Designing a minibinder against a Bacteroidia GAF domain-containing protein

The target is a GAF domain-containing protein from Bacteroidia, possibly a single domain of it.

Target sequence: MSKKLEKYDRLYEQIKQYIVTTEDIWARLATMEAVLHHKMQTFFWTGVYVLVDDELLVRSYQGPVACQKLRHHTGVCWAAVSSGKTVIVPNVEEFPGHIACNSASKSEIVIPLRDREGKVFGCLDVDSDRPDAFDEEDEQGLCKILSLLYSN

Starting minibinder: EAIAVPVRPNRLVIRRASPAAAARAAARADRNRRLLRGRARGEEPDPGPDAPPVILSLDEFWEVLDELRQ

This is the structural model for those sequences.
Amino acid sequence: MSKKLEKYDRLYEQIKQYIVTTEDIWARLATMEAVLHHKMQTFFWTGVYVLVDDELLVRSYQGPVACQKLRHHTGVCWAAVSSGKTVIVPNVEEFPGHIACNSASKSEIVIPLRDREGKVFGCLDVDSDRPDAFDEEDEQGLCKILSLLYSN
Amino acid sequence: EAIAVPVRPNRLVIRRASPAAAARAAARADRNRRLLRGRARGEEPDPGPDAPPVILSLDEFWEVLDELRQ
Repeated sequence: MSKKLEKYDRLYEQIKQYIVTTEDIWARLATMEAVLHHKMQTFFWTGVYVLVDDELLVRSYQGPVACQKLRHHTGVCWAAVSSGKTVIVPNVEEFPGHIACNSASKSEIVIPLRDREGKVFGCLDVDSDRPDAFDEEDEQGLCKILSLLYSN
Repeated sequence: EAIAVPVRPNRLVIRRASPAAAARAAARADRNRRLLRGRARGEEPDPGPDAPPVILSLDEFWEVLDELRQ
């Protein structure tokens, strides 16, 4: 197992213990964001956007101030929510029409968030100030942590 | 402007397409749209790790994604 996956496994066990006090998904998401953002050196911004009346609006996050609302037909978050798939952009300058909320962002991974019935209700968005910061191991590690969202 | 989308079983990766790849892809726009749509819906077989990325214009990409949301 790689060092990155080992780190995600350790964070998974820590988060699992922190979230036992409540089943509220918003408290759990905020906890996941704080642990990940504090422990992962490449995480420049870590946050959640939620679909409200066909808009993507920011919820909890760690890092500098971000866009409150994301424009349609641009950006990695809308690509993830619309496709229902994790989206990785190794270099944000290689995504035409992408408008970064913070100019320090160089790479991004976005994972759709699903309700208990599997419907996408938003996304977890992680930006790095380093290019090529995210790969399939980040998808695997983050998805494993997000599997705790509805756990008992 | 055109993007290259390597399609993986659980994820999309977005990169800029080279001008040469973009020029070739313009002739196959309907095919490329169907491939992205089918892969995202799980309706297409996994083409394997050696399969070329799906190349789309930015407008085509968002049109497909709008359809997937419907």

Every structure and effect described here is a computed prediction, and none has been confirmed by experiment.

Step 1 is L58F, in the binder's second helix, and what it does to predicted binding is weaken it. The leucine rests on the target's P96, and the larger phenylalanine also reaches neighbouring F95. However, binder F61 loses F95, binder W62 loses target T74, and binder R16 alters its hydrogen bond to target E94. The ring may be gaining contact at its neighbours' expense. The starting design remains the reference, the best design so far.

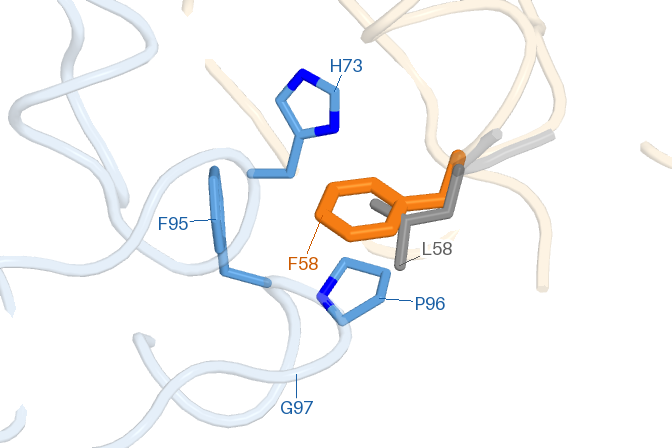
L58F beside target F95 and P96, with the old side chain gray, the new one orange and target residues blue. Each close-up shows one of several predicted models, with close polar atoms joined by dashes; the text follows the consensus of the predictions, so the two can differ.

Step 2 is L12N+D66L, and its predicted effect on binding is strongly negative. The variant has no reliable placement on the target. In the reference, L12 in the binder's second strand forms backbone hydrogen bonds with target T86 and I88 and lies against V87, while D66 in the second helix hydrogen-bonds to target H73. Asparagine suits a greasy contact poorly, and leucine's side chain cannot hydrogen-bond, so either change could be responsible.

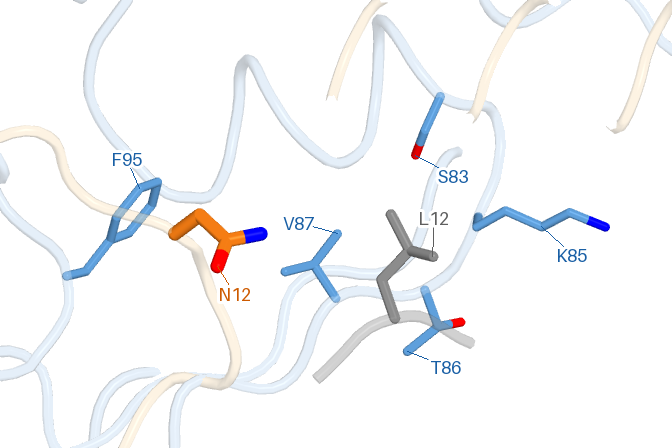
L12N near target T86 and V87, with the variant superimposed on the earlier design's pose.

Step 3 is W62F, in the second helix, and modelled binding under it is severely impaired. The tryptophan lies against target H73, T74, W78 and A79 and hydrogen-bonds to the H73 backbone. Phenylalanine is smaller and lacks the ring NH, which may explain why the variant finds no convincing pose.

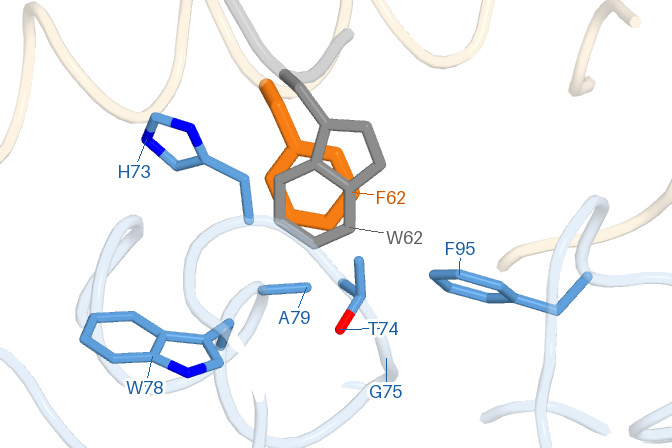
W62F among target H73, T74, W78 and A79.

Step 4 is A40R, in the first helix, and the variant's predicted binding trails far behind that of the reference. The alanine only grazes target K85. The arginine variant cannot be placed with confidence, perhaps because it brings a long, positive side chain next to a lysine.

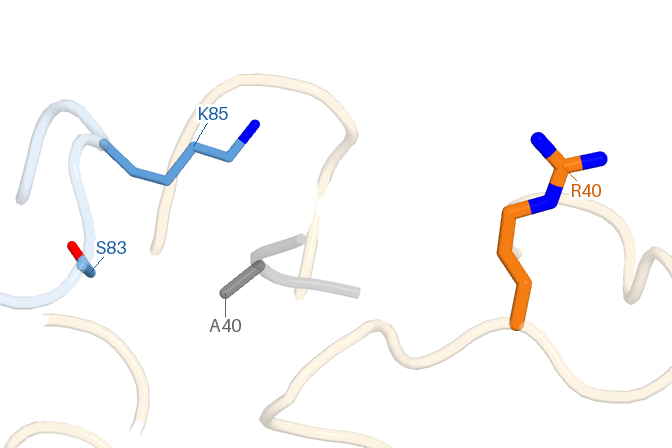
A40R near target S83 and K85, with the variant overlaid on the earlier design's pose.

Step 5 is A40V, and what it is expected to do to binding is strengthen it. Valine settles against target S83 and K85, although binder F61 loses touch with target F95. A compact, uncharged side chain seems to fill the space that alanine leaves, without the repulsion arginine might bring. A40V joins the reference.

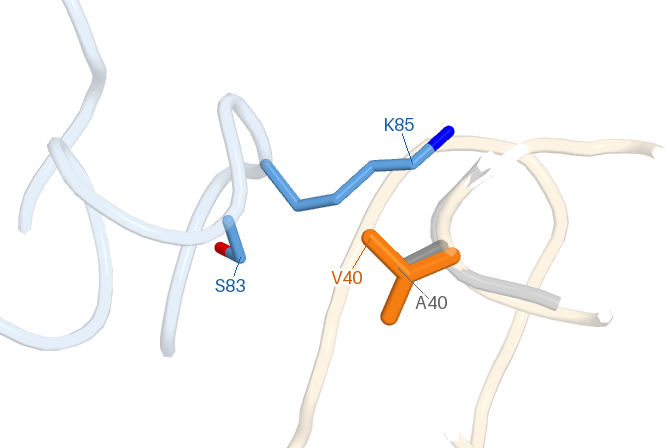
A40V beside target S83 and K85.

Step 6 tries W62F on this new reference, and the computed effect on binding is strongly negative. This time there is a pose to inspect. Phenylalanine keeps target H73, W78 and A79 and adds F95, but loses T74 and the hydrogen bond to the H73 backbone. An aromatic ring alone is apparently not enough here.

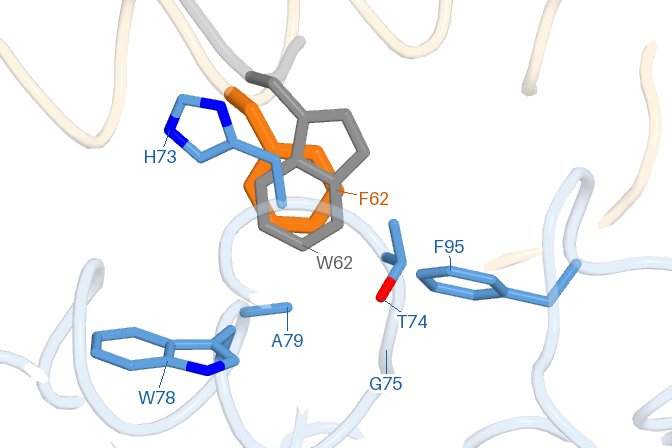
W62F with target H73, T74, W78, A79 and F95.

Step 7 is W62S, under which predicted binding is badly impaired. Serine merely brushes target T74, giving up the tryptophan's broad contact and its hydrogen bond. The helix rearranges its other contacts: binder L68 and R69 gain target S83 and W78, while L58, L65 and D66 lose their packing against F95, S83 and H73. Together with phenylalanine, this suggests that the site needs both bulk and a well-placed hydrogen bond donor.

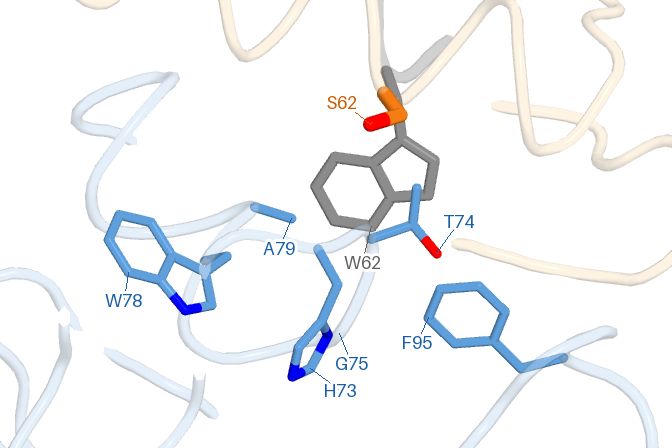
W62S near target H73, T74, W78 and A79.

Step 8 is R11T+W62F, and the variant's modelled binding falls short of the reference's. F62 again lacks the bond to target H73. In the second strand, threonine gives up R11's salt bridge to target E139 and its contact with E136, but keeps T86 and reaches I88. Binder R8 forms a salt bridge with E136. The setback is smaller than with W62F alone, hinting that R11T compensates in part. Neither change is kept.

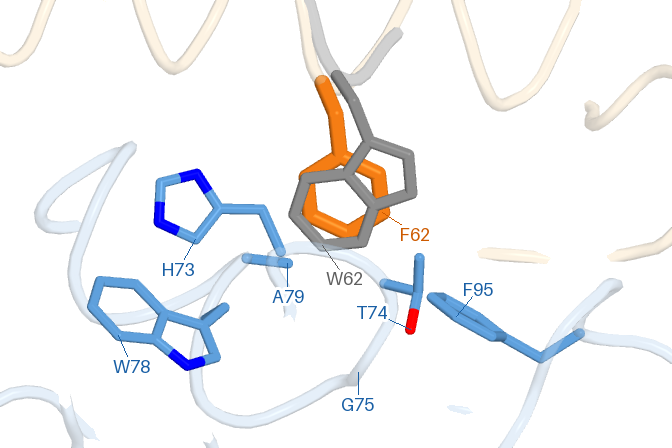
W62F, from R11T+W62F, among target H73, W78, A79 and F95.

Step 9 is R39L, in the first helix, and what it does to computed binding is strengthen it. Neither side chain touches the target consistently, so the contacts offer no explanation. An indirect effect on the helix carrying V40 is conceivable. R39L is carried forward.

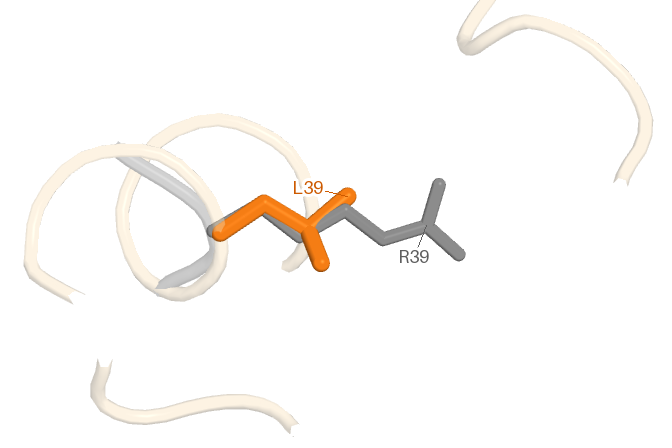
R39L, with no target residue close enough to be drawn.

Step 10 is A26R+L58F, and its expected effect on binding is sharply negative. Position 26, in the first helix, stays off the target. In this reference L58 already reaches target F95 as well as P96, so phenylalanine adds no partner. Binder P9 and N10 lose their hydrogen bonds to target K85 and T86, and R16's bond to E94 changes. The strand pairing may be fraying at one end.

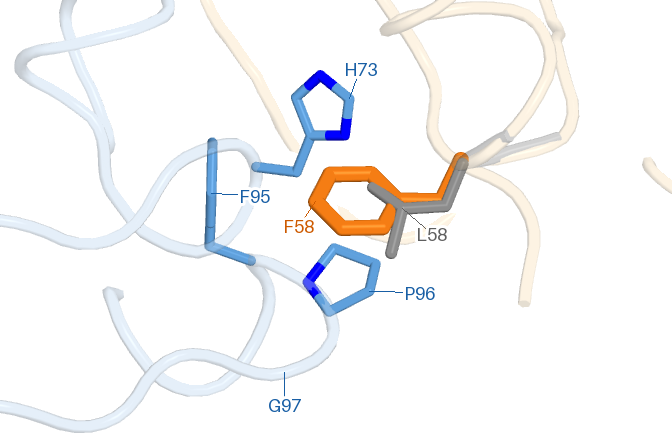
L58F, from A26R+L58F, beside target F95 and P96.

Step 11 is R28G+L58F, under which modelled binding is greatly impaired. Position 28 has no lasting target contact, and F58 has the same partners as the leucine. Binder R16's bond to target E94 shifts again, and V40 gains a backbone hydrogen bond to target K85. These differences hardly explain the loss, though a flexible glycine could destabilize the first helix.

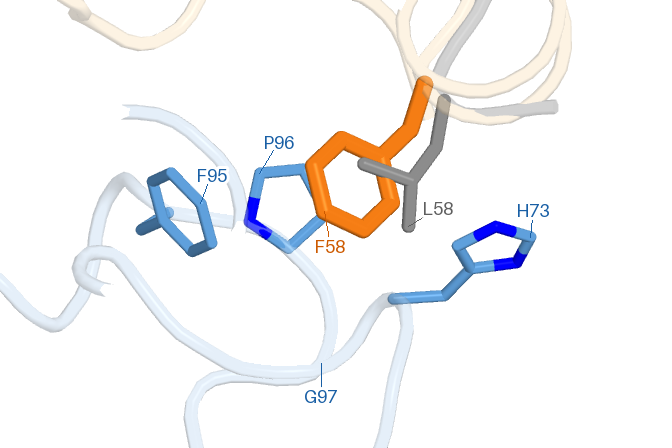
L58F, from R28G+L58F, next to target F95 and P96.

Step 12 is L12F+I14F+R16K+L68Y, and the variant's predicted binding lags far behind the reference's. No dependable pose emerges. In the reference, L12 and I14 lie against target V87, I14 also meets F95, R16 bonds to E93 and E94, and L68 just grazes S82. Aromatic rings at 12 and 14 might crowd the paired strands, but the four changes cannot be judged separately.

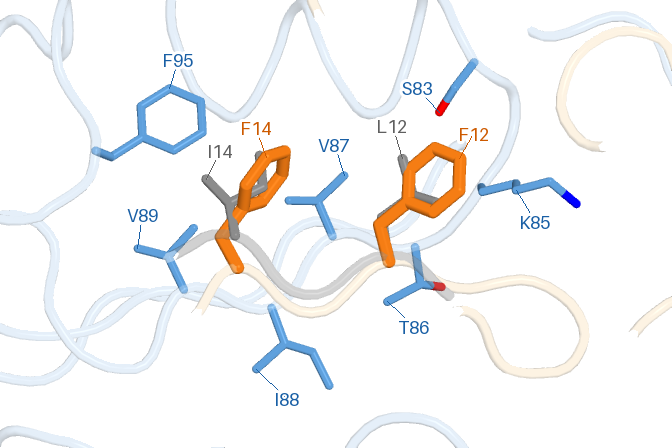
L12F and I14F near target T86, V87, I88 and F95.

Step 13 is A21E+L58F, and what it is predicted to do to binding is weaken it greatly. Position 21, in the first helix, makes no regular target contact, and F58 still covers target F95 and P96. Binder R15 loses target P90, W62 loses T74, and R16's bond to E94 is altered. Both the strand and the helix may be seated less snugly.

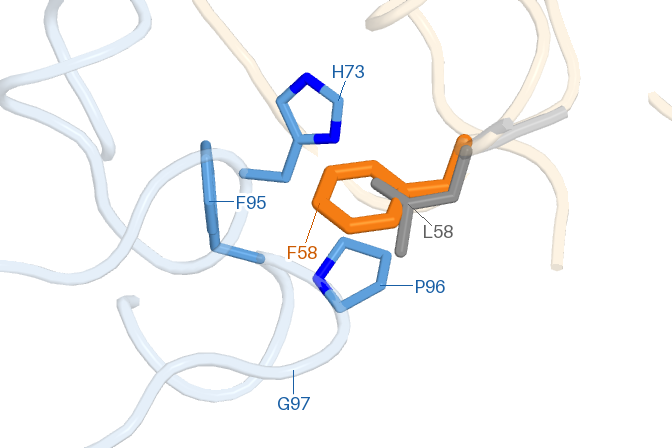
L58F, from A21E+L58F, by target F95 and P96.

Step 14 is L58F alone on the current reference, and its computed effect on binding is negative. The ring gains no partner, and binder R16 trades its backbone-to-backbone bond with target E94 for a different backbone hydrogen bond. The loss is milder than in steps 10, 11 and 13, so A26R, R28G and A21E each probably add a cost of their own. L58 stays in the reference.

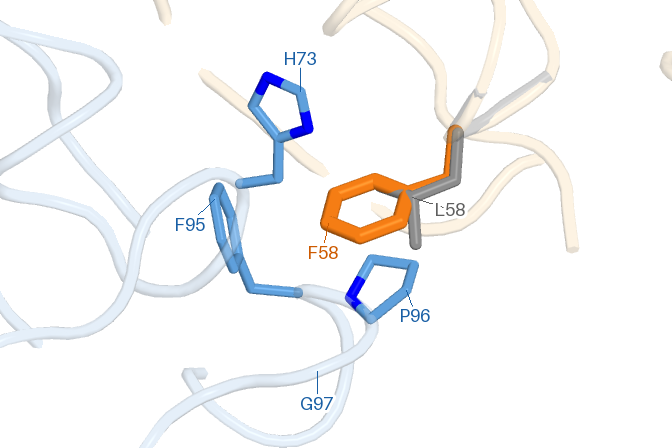
L58F alone beside target F95 and P96.

Step 15 is P6Q+L58F, under which predicted binding is improved. Position 6, in the first strand, has no persistent target contact with either residue, and F58 and R16 behave as in step 14. The comparison points to P6Q as the difference, at least alongside F58, although the contacts do not show why. Proline lacks a backbone NH and fits strands poorly, so glutamine may let the binder's sheet form better. Both changes enter the reference.

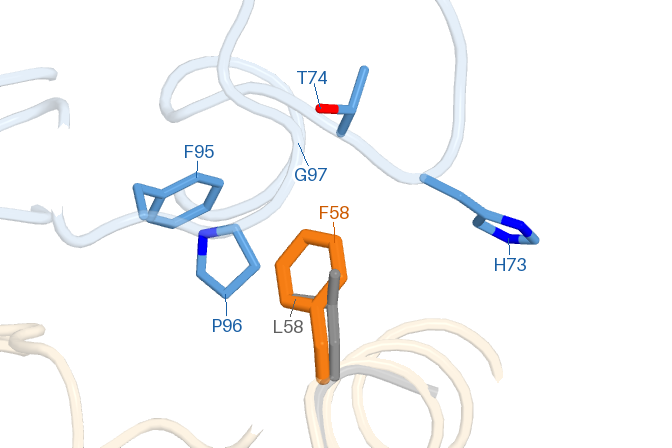
L58F, from P6Q+L58F, with target H73, T74, F95 and P96.

Step 16 is R11Y+L36F+E60A+L68V, and the variant's modelled binding surpasses that of the reference. Tyrosine forfeits the salt bridge to target E139 but lies across T86, I88, E136 and E139. Like threonine in step 8, it reaches I88, suggesting that covering this surface matters more than pairing charges. Positions 36 and 60, in the first and second helices, stay clear of the target, and V68 grazes S82 as leucine did. No single change can be credited, and all four are kept.

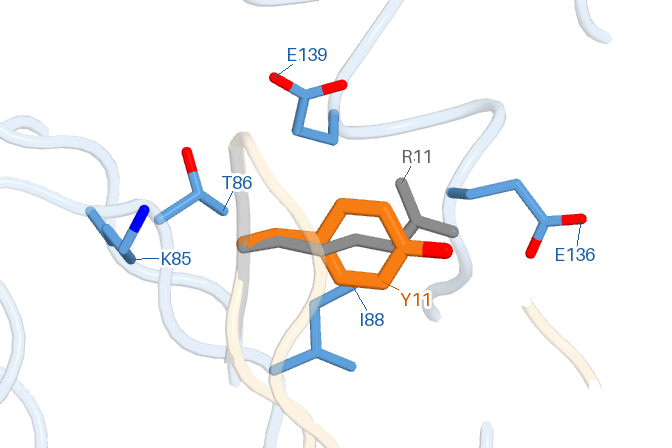
R11Y against target T86, I88, E136 and E139.

Step 17 is I3M+R16K, and what it is expected to do to binding is leave it about as is. Methionine in the first strand meets target P96 as isoleucine did. Lysine loses the hydrogen bond to the target's E93 backbone but lies against E94 and bonds to it backbone to backbone. Binder V40 and F58 lose target K85 and F95. The pair seems tolerated but is not adopted.

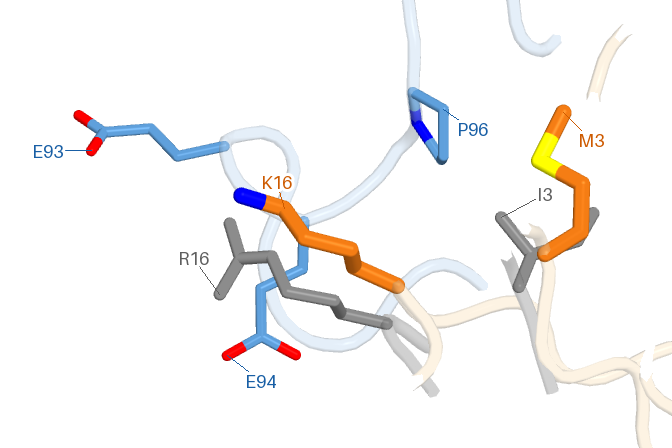
I3M and R16K near target E93, E94 and P96.

The best design is the one from step 16, carrying P6Q+R11Y+L36F+R39L+A40V+L58F+E60A+L68V. Its interface is modelled with confidence, and it is predicted to bind far better than the start.

Final minibinder: EAIAVQVRPNYLVIRRASPAAAARAAARADRNRRLFRGLVRGEEPDPGPDAPPVILSFDAFWEVLDEVRQ

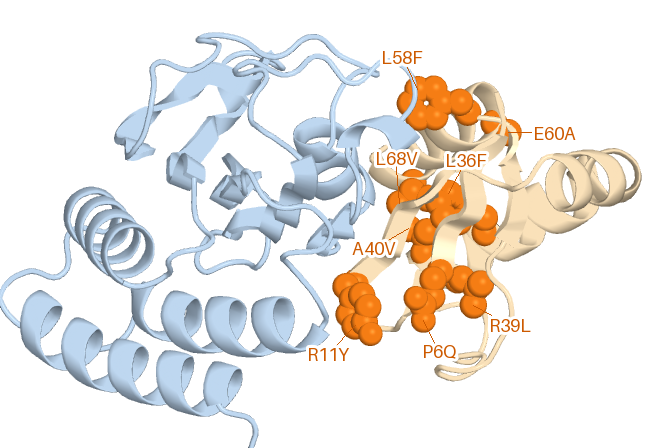
The whole final complex, with the target pale blue, the binder pale orange and side chains that differ from the start as orange spheres.

For this target, the predictions favor a binder strand that pairs with target T86 and I88, with aliphatic L12 and I14 against V87 and a long, positive side chain at 16 beside E94. Tyrosine is accommodated at binder position 11, where a salt bridge appears dispensable. The clearest preference is for W62, which fills the site formed by target H73, W78 and A79 and bonds to the H73 backbone. Around it, the best design retains hydrophobic F61 and L65 against target A79, D66 bonded to H73, and R69 paired with D54. Binder position 40 favors a compact hydrophobic residue against target S83 and K85. Positions 3 and 58 cover target P96 with hydrophobic side chains, though phenylalanine at 58 comes out ahead of leucine only alongside P6Q.

The predictions argue against shrinking W62, putting arginine at 40, or introducing glycine at 28, and against the combinations that made L12 polar or both L12 and I14 aromatic. They also favor L39 and Q6, so residues that make no steady contact with the target still deserve attention.